# A minibinder against a winged helix-turn-helix regulator

The starting design is an 88-residue minibinder that lays its strands against a winged helix-turn-helix transcriptional regulator from the Terrabacteria group. The target sequence may be a single domain of that protein.

Target: MPGSSTKPSIHIDRDRFEVKVDNRRIMLTFMEYQLLNVLASEAGKVFTRKELLSSVWGYAYFGGTRTVDVHIRRLRSKLNDIDHSIIETVRNVGYRFVD

Starting design: MIKFKKKKLKNGIVYTAIVKSKKDKKRKYIKQIGIFRSKSEKSKKIIVFVEVFLYDKNLEDYVLKSGMRLKFKKIKEALKEVEKILKQ

Modelled complex:
Amino acid sequence: MPGSSTKPSIHIDRDRFEVKVDNRRIMLTFMEYQLLNVLASEAGKVFTRKELLSSVWGYAYFGGTRTVDVHIRRLRSKLNDIDHSIIETVRNVGYRFVD
Amino acid sequence: MIKFKKKKLKNGIVYTAIVKSKKDKKRKYIKQIGIFRSKSEKSKKIIVFVEVFLYDKNLEDYVLKSGMRLKFKKIKEALKEVEKILKQ
Repeated sequence: MPGSSTKPSIHIDRDRFEVKVDNRRIMLTFMEYQLLNVLASEAGKVFTRKELLSSVWGYAYFGGTRTVDVHIRRLRSKLNDIDHSIIETVRNVGYRFVD
Repeated sequence: MIKFKKKKLKNGIVYTAIVKSKKDKKRKYIKQIGIFRSKSEKSKKIIVFVEVFLYDKNLEDYVLKSGMRLKFKKIKEALKEVEKILKQ
């Protein structure tokens, strides 16, 4: 009963720009896909909000660093990452993709 | 004629432009169109995307509210789609 089966299976097909959750294709916006792709490309690395903003949006982006938090929330929802076991928040530092 | 800004991203190059924005006292939004090309030689696809951002007073920041993306095999097809979107 404890919990090894509650983590969704995530597959990123970078050649097709497609993402599957539990073998079901999901629709991500361009920025959501880019955010996931950056995080997953260096699984385990903790990215700061500023690093993610720069890597995903470019620093001349018309919004601020809070857009990172909003996109993480949206991405978690679409990945069905309810317990944040796929994308972890590292308190006071940033976010990482768990491999 | 809309000018696109080039940005180098970790996984490719994107060209973006603000297609429409509304600046009034009550509400602000930005509609952005983009063309993205991956660094990967295996991916020959060109992505056209549109994203709509709304200003959120509580966050004091623009928040993505909606977006779409389409994949194309050839730049000519992608540019035709961009023209279609710009006329909307």

The binder's Phe36, Ile47 and Phe49 cover the patch formed by the target's Phe17 and Phe30, while its Ile30, Phe53 and Tyr62 gather around the target's Phe62. Binder residues Glu51, Asp61, Arg69 and Lys71 hydrogen-bond to the target's backbone.

Plausible as they may look, all structures and binding effects here are computed, not measured. Each mutant is made from the parent sequence, meaning the best design so far, and is compared with it. Substituted positions always belong to the binder.

## Val14 to Trp

The predicted outcome of Val14 to Trp is a loss in target engagement. Val14, on strand 2, only grazes the target's Phe30. The mutant has no reliable placement on the target, perhaps because the bulky indole does not fit a space occupied by valine.

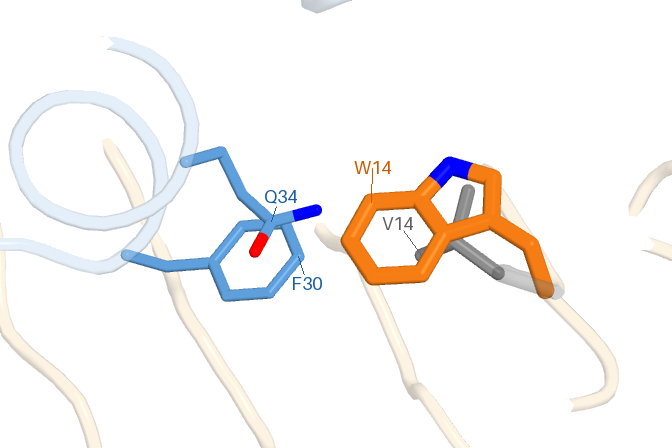
Val14 to Trp overlaid on the parent's pose near target Phe30 and Gln34, with the old side chain gray, the new one orange and target residues blue. Here and below, any dashes link polar atoms that lie close in one sampled model; only those that persist from model to model count as bonds in the text.

## Leu9 to Tyr

Predicted affinity after Leu9 to Tyr stands far below that of the parent sequence. This strand 1 leucine lightly brushes the target's Phe30, Gln34, Ser55 and Val56. With tyrosine the binding mode is uncertain, so even a lightly engaged position may lack room for a rigid ring.

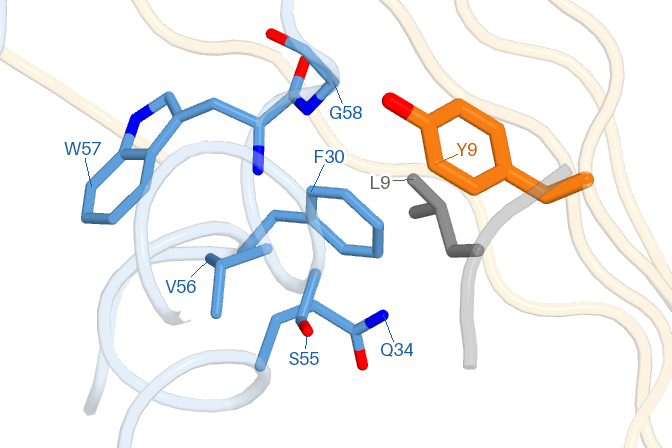
Leu9 to Tyr overlaid on the parent's pose, near target Phe30, Gln34, Ser55 and Val56.

## Glu51 to Asp

With Glu51 to Asp, modelled binding worsens sharply. Glu51 reaches from strand 4 to hydrogen-bond with the backbone of the target's Met31, whereas the mutant finds no convincing pose. Aspartate keeps the charge but is a methylene shorter, which suggests that reach matters here.

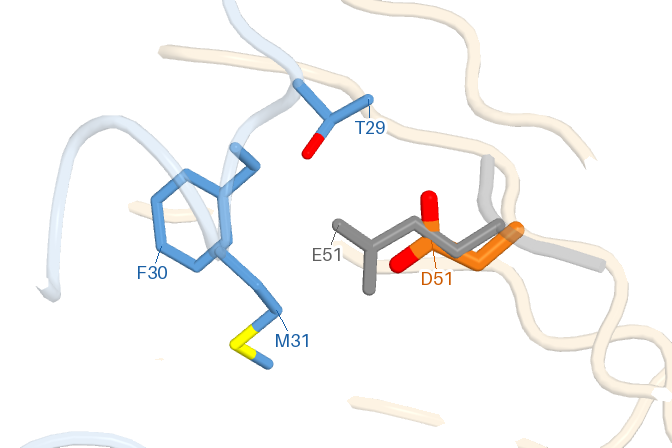
Glu51 to Asp overlaid on the parent's pose, beside target Thr29, Phe30 and Met31.

## Arg69 to His

If Arg69 is changed to His, binding is predicted to be better. On strand 5, arginine hydrogen-bonds to the backbone of the target's Phe17 and Leu28 and rests against Phe30. Histidine keeps only the bond to Leu28, so these contacts do not explain the gain. His69 enters the parent sequence.

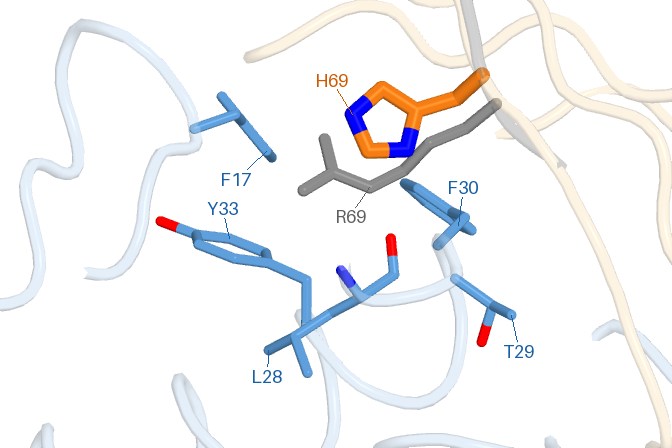
Arg69 to His, with target Phe17, Leu28 and Phe30.

## Lys7 to Asp, Glu51 to Leu, Phe53 to Tyr and Lys71 to Leu

The computed outcome of combining Lys7 to Asp, Glu51 to Leu, Phe53 to Tyr and Lys71 to Leu is a large loss. In the parent, Lys7 lies against the target's Gly58 and Tyr59, Glu51 bonds to Met31 and Tyr59, and Phe53 contacts Met31 and Phe62. Lys71 bonds to the target's Arg16 backbone and forms a salt bridge with Glu18.

The mutant cannot be placed with confidence. Leucine side chains cannot make those polar contacts, but no single substitution can be blamed.

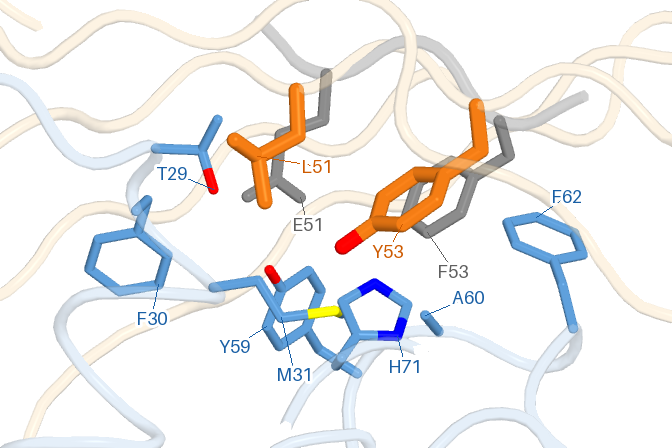
Phe53 to Tyr and Glu51 to Leu overlaid on the parent's pose, near target Met31, Tyr59 and Phe62.

## Leu9 to Ile, Ile47 to Phe, Glu51 to Asp and His69 to Val

After Leu9 to Ile, Ile47 to Phe, Glu51 to Asp and His69 to Val, expected affinity falls far below the parent's. Leu9 is at the fringe of the interface, Ile47 contacts the target's Phe17, and Glu51 and His69 bond to the target's backbone. No dependable complex emerges. Asp51 was already damaging alone and may suffice to explain this.

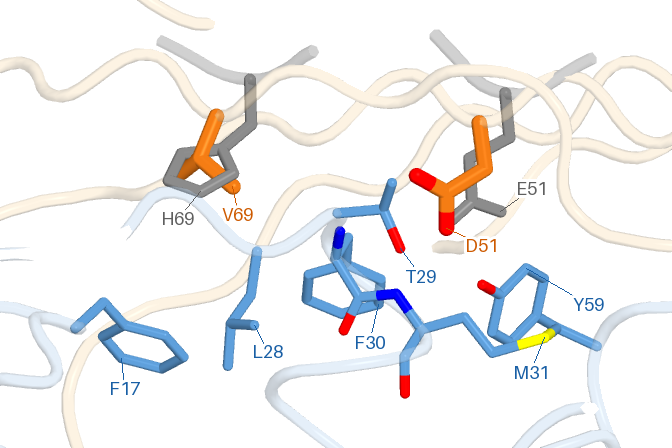
Glu51 to Asp and His69 to Val overlaid on the parent's pose, near target Leu28, Met31 and Tyr59.

## Phe49 to Tyr

With Phe49 to Tyr, predicted binding worsens. Phe49, on strand 4, meets the target's Phe30 and Tyr59, while tyrosine keeps Phe30 and trades Tyr59 for Met31.

Elsewhere, the binder's Glu51 loses its bond to the target's Met31 and gains one to His71, and the binder's His69 picks up Phe30. The binder's Phe53 and Asp61 let go of Met31 and a bond to Gly64, respectively. The added hydroxyl seems to unsettle a largely nonpolar site.

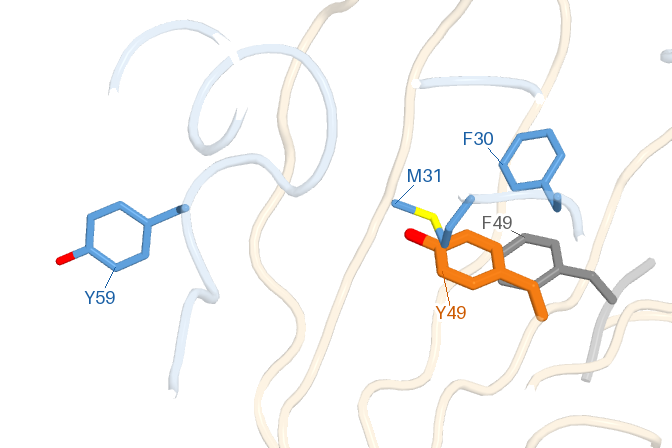
Phe49 to Tyr, with target Phe30, Met31 and Tyr59.

## Leu9 to Ile, Glu51 to Gln, Leu64 to Thr and Lys71 to Tyr

If Leu9 to Ile, Glu51 to Gln, Leu64 to Thr and Lys71 to Tyr are made together, binding is expected to be much poorer. The set removes the charges at 51 and 71, ruling out the salt bridge to the target's Glu18, and shrinks the leucine that contacts the target's Thr29 and His71. The mutant's position is unresolved, and the individual effects cannot be separated.

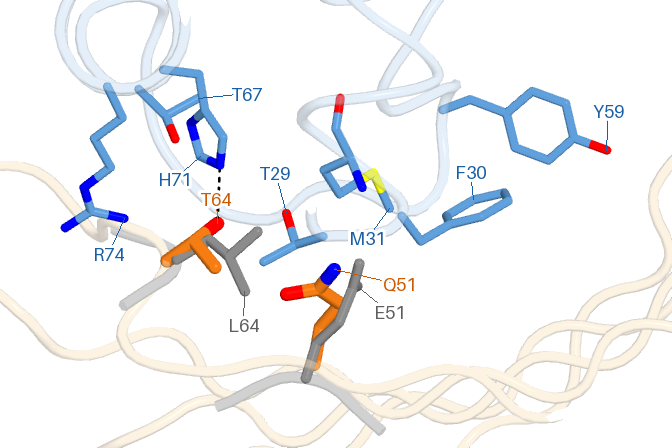
Leu64 to Thr and Glu51 to Gln, with target Thr29, Met31, Tyr59 and His71.

## Leu59 to Glu

The predicted outcome of Leu59 to Glu is a large loss. This loop residue makes only glancing contact with the target's Arg66 and Val70. An acid might seem suited to the nearby arginine, yet no trustworthy pose results. The position may need nonpolar character more than a matching charge.

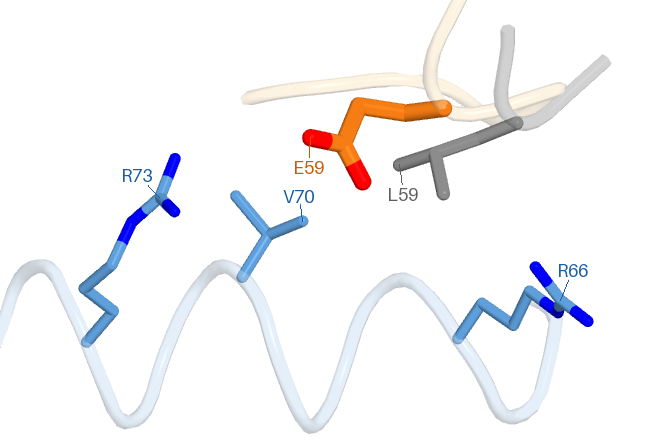
Leu59 to Glu overlaid on the parent's pose, near target Arg66, Val70 and Arg73.

## Phe36 to Ile

Modelled affinity after Phe36 to Ile stands far below that of the parent sequence. From strand 3, Phe36 spans the target's Phe17 and Phe30. The mutant has no well-defined binding mode, probably because a smaller, branched side chain cannot cover both rings.

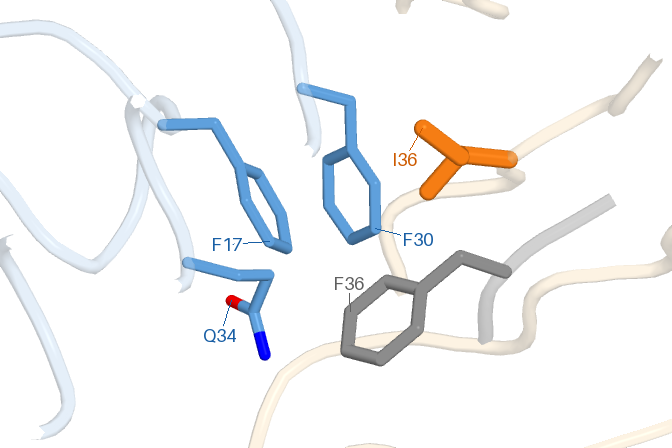
Phe36 to Ile, with target Phe17, Phe30 and Gln34.

## Phe49 to Met

With Phe49 to Met, computed binding worsens greatly. The ring that meets the target's Phe30 and Tyr59 becomes a flexible chain, and the pose becomes unreliable. Since tyrosine at least retains a pose, the site appears to favor an aromatic ring, preferably without a hydroxyl.

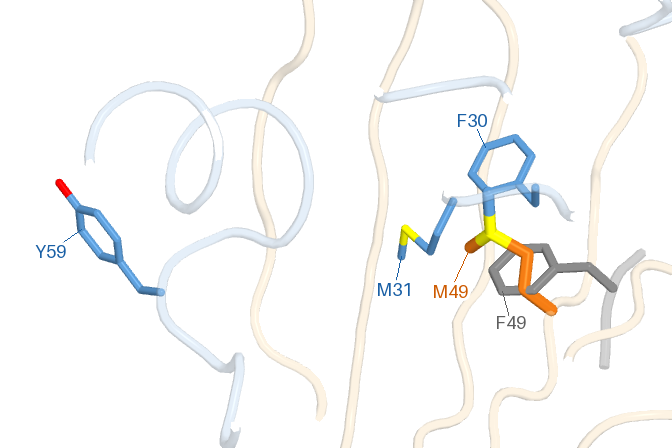
Phe49 to Met, with target Phe30, Met31 and Tyr59.

## Phe53 to Ile

If Phe53 is changed to Ile, binding is predicted to be better. This strand 4 position keeps its contact with the target's Phe62 and gives up Met31. The binder's Tyr62 gains a backbone hydrogen bond to the target's Thr67, while Glu51 loses its bond to Met31.

A smaller side chain may let the neighboring strand settle differently. The gain also suggests that the Met31 bond is not, by itself, what makes Glu51 valuable. Ile53 joins His69 in the parent sequence.

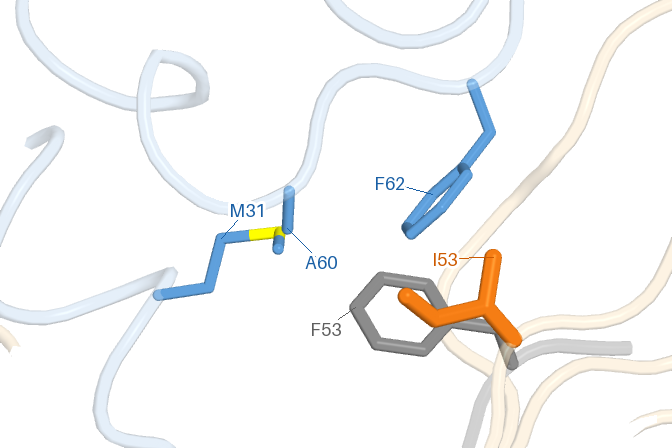
Phe53 to Ile, with target Met31, Ala60 and Phe62.

## His69 to Arg

The predicted outcome of His69 to Arg is essentially no change. In this parent, histidine only skims the target's Leu28, Thr29 and Phe30. Arginine restores the bonds to the Phe17 and Leu28 backbone and the contact with Phe30.

The binder's Ser38 and Lys45 also gain contact with the target's Phe17, but its Thr16 and Lys71 lose bonds to the backbone of Tyr59 and Phe17, respectively. These shifts may cancel, and histidine's earlier advantage seems to depend on context. His69 stays.

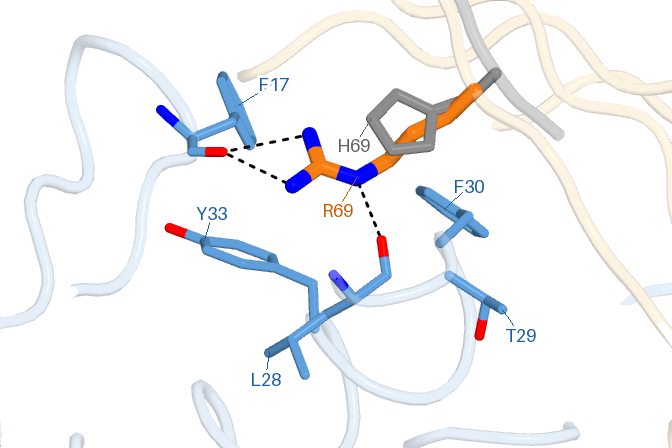
His69 to Arg, with target Phe17, Leu28, Thr29 and Phe30.

## Lys10 to Arg, Phe36 to Leu, Glu60 to Ala and Asp61 to Leu

After Lys10 to Arg, Phe36 to Leu, Glu60 to Ala and Asp61 to Leu, predicted affinity lies far below the parent's. In the parent, Lys10 and Glu60 form salt bridges with the target's Glu42 and Arg66, respectively, and Asp61 bonds to the backbone of Gly64, Arg66 and Thr67. The mutant lacks both acids and the ring over the target's Phe17 and Phe30, and has no credible pose. Any of the substitutions could contribute.

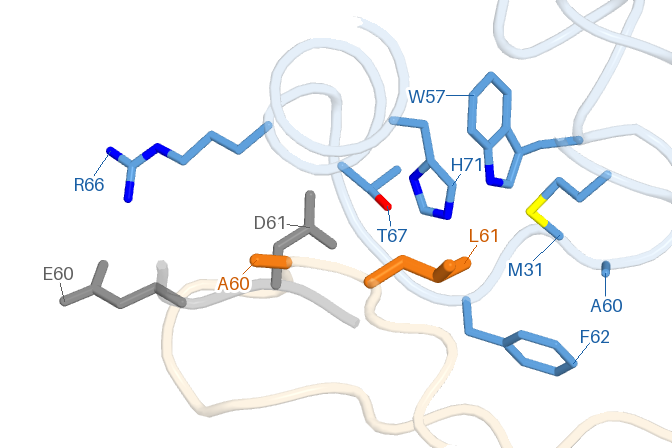
Asp61 to Leu and Glu60 to Ala overlaid on the parent's pose, near target Phe62, Arg66 and Thr67.

## Ile30 to Leu

With Ile30 to Leu, modelled binding worsens markedly. Ile30, on strand 3, sits against the target's Phe62, and its isomer yields no secure placement. The contact alone does not explain so large an effect, though isoleucine's beta branch may better support the strand.

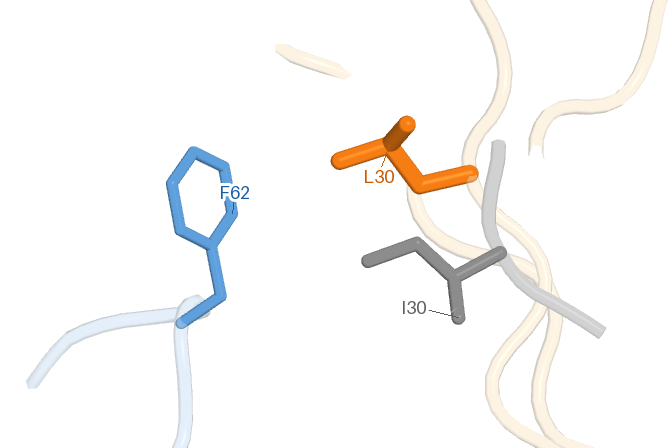
Ile30 to Leu, with target Phe62.

## Leu59 to Tyr

If Leu59 is changed to Tyr, binding is expected to be poorer. Both residues touch the target's Val70 and make a backbone hydrogen bond to Arg66. Tyrosine adds a bond to Arg73, and the binder's Ser38 gains contact with Phe17, but the packing against Arg66 disappears. As with glutamate, a polar group seems a poor exchange for an aliphatic side chain.

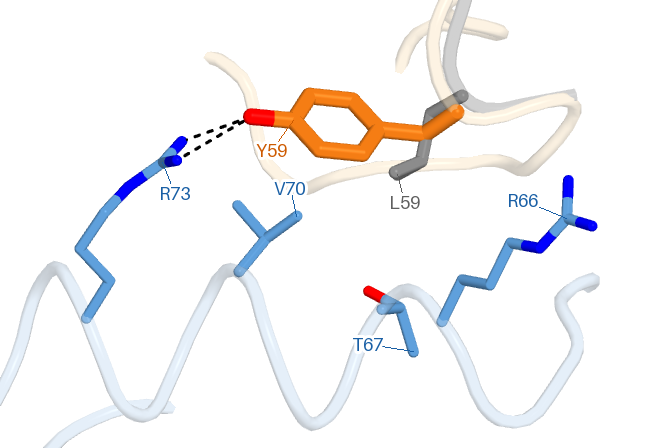
Leu59 to Tyr, with target Arg66, Val70 and Arg73.

## Lys45 to Ile, Ile53 to Phe, Leu59 to Ile and His69 to Arg

The predicted outcome of Lys45 to Ile, Ile53 to Phe, Leu59 to Ile and His69 to Arg together is an improvement. On strand 4, Lys45 hardly reaches the target's Asp15, whereas Ile45 lies against Arg16. Phe53 regains the target's Met31, Ile59 holds Arg66 but releases Val70, and Arg69 recovers its backbone bonds.

The binder's Leu9 and Ile47 now contact the target's Phe30, and Ser38 meets Phe17. Asp61 loses its packing against Arg66, and Lys71 its bond to Phe17. Fuller coverage of the aromatic patch may explain the gain, but no single substitution can be credited. All four enter the parent sequence.

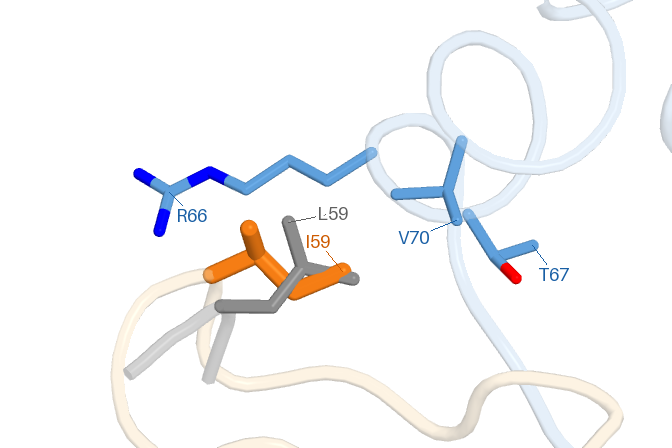
Leu59 to Ile, with target Arg66, Thr67 and Val70.

## Arg69 to Lys

Computed affinity after Arg69 to Lys stands about level with that of the parent sequence. Lysine keeps the bond to the target's Leu28 backbone and the contact with Phe30, but drops the bond to Phe17. That bond appears dispensable, as it did with histidine. Arg69 stays.

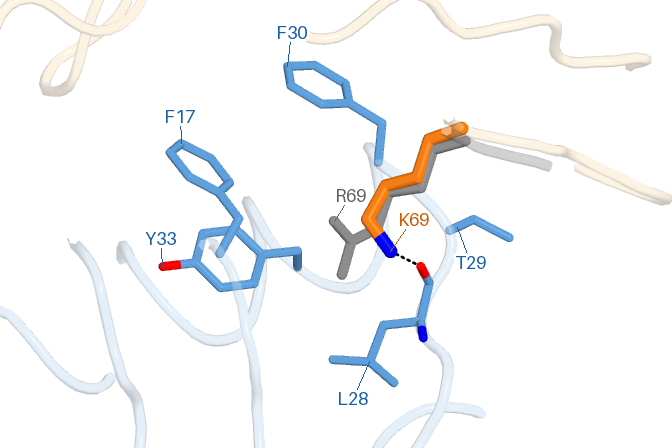
Arg69 to Lys, with target Phe17, Leu28 and Phe30.

## Final design

Best sequence: MIKFKKKKLKNGIVYTAIVKSKKDKKRKYIKQIGIFRSKSEKSKIIIVFVEVFLYDKNIEDYVLKSGMRLKFKKIKEALKEVEKILKQ

This design has a confidently modelled interface and is predicted to bind far better than the start. Because positions 53 and 69 have reverted, it differs only by Lys45 to Ile and Leu59 to Ile.

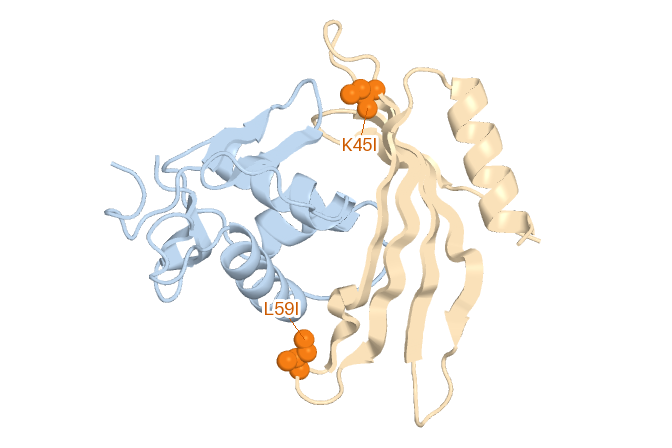
The final complex, with the target pale blue, the binder pale orange and side chains that differ from the start as orange spheres.

## What the target wants

The predictions favor a nonpolar face over the target's Phe17, Phe30 and Tyr59, built on the binder's Phe36 and Phe49 and supported by Leu9, Val14 and Ile47. Against the target's Phe62 they favor Ile30, with Phe or Ile at 53 depending on context. The best design pairs isoleucines at 45 and 59 with the target's Arg16 and Arg66.

Among the binder's polar residues, full-length glutamate is favored at 51, while 69 accepts Arg, His or Lys, each able to bond to the target's Leu28 backbone. Asp61, Leu64 and Lys71 keep their target contacts in the best design, but were changed only in combinations.

The predictions disfavor large rings at 9 and 14, Glu or Tyr at 59, and replacing the phenylalanine at 36 or 49. Even conservative substitutions, such as Ile30 to Leu and Glu51 to Asp, can cost the modelled pose.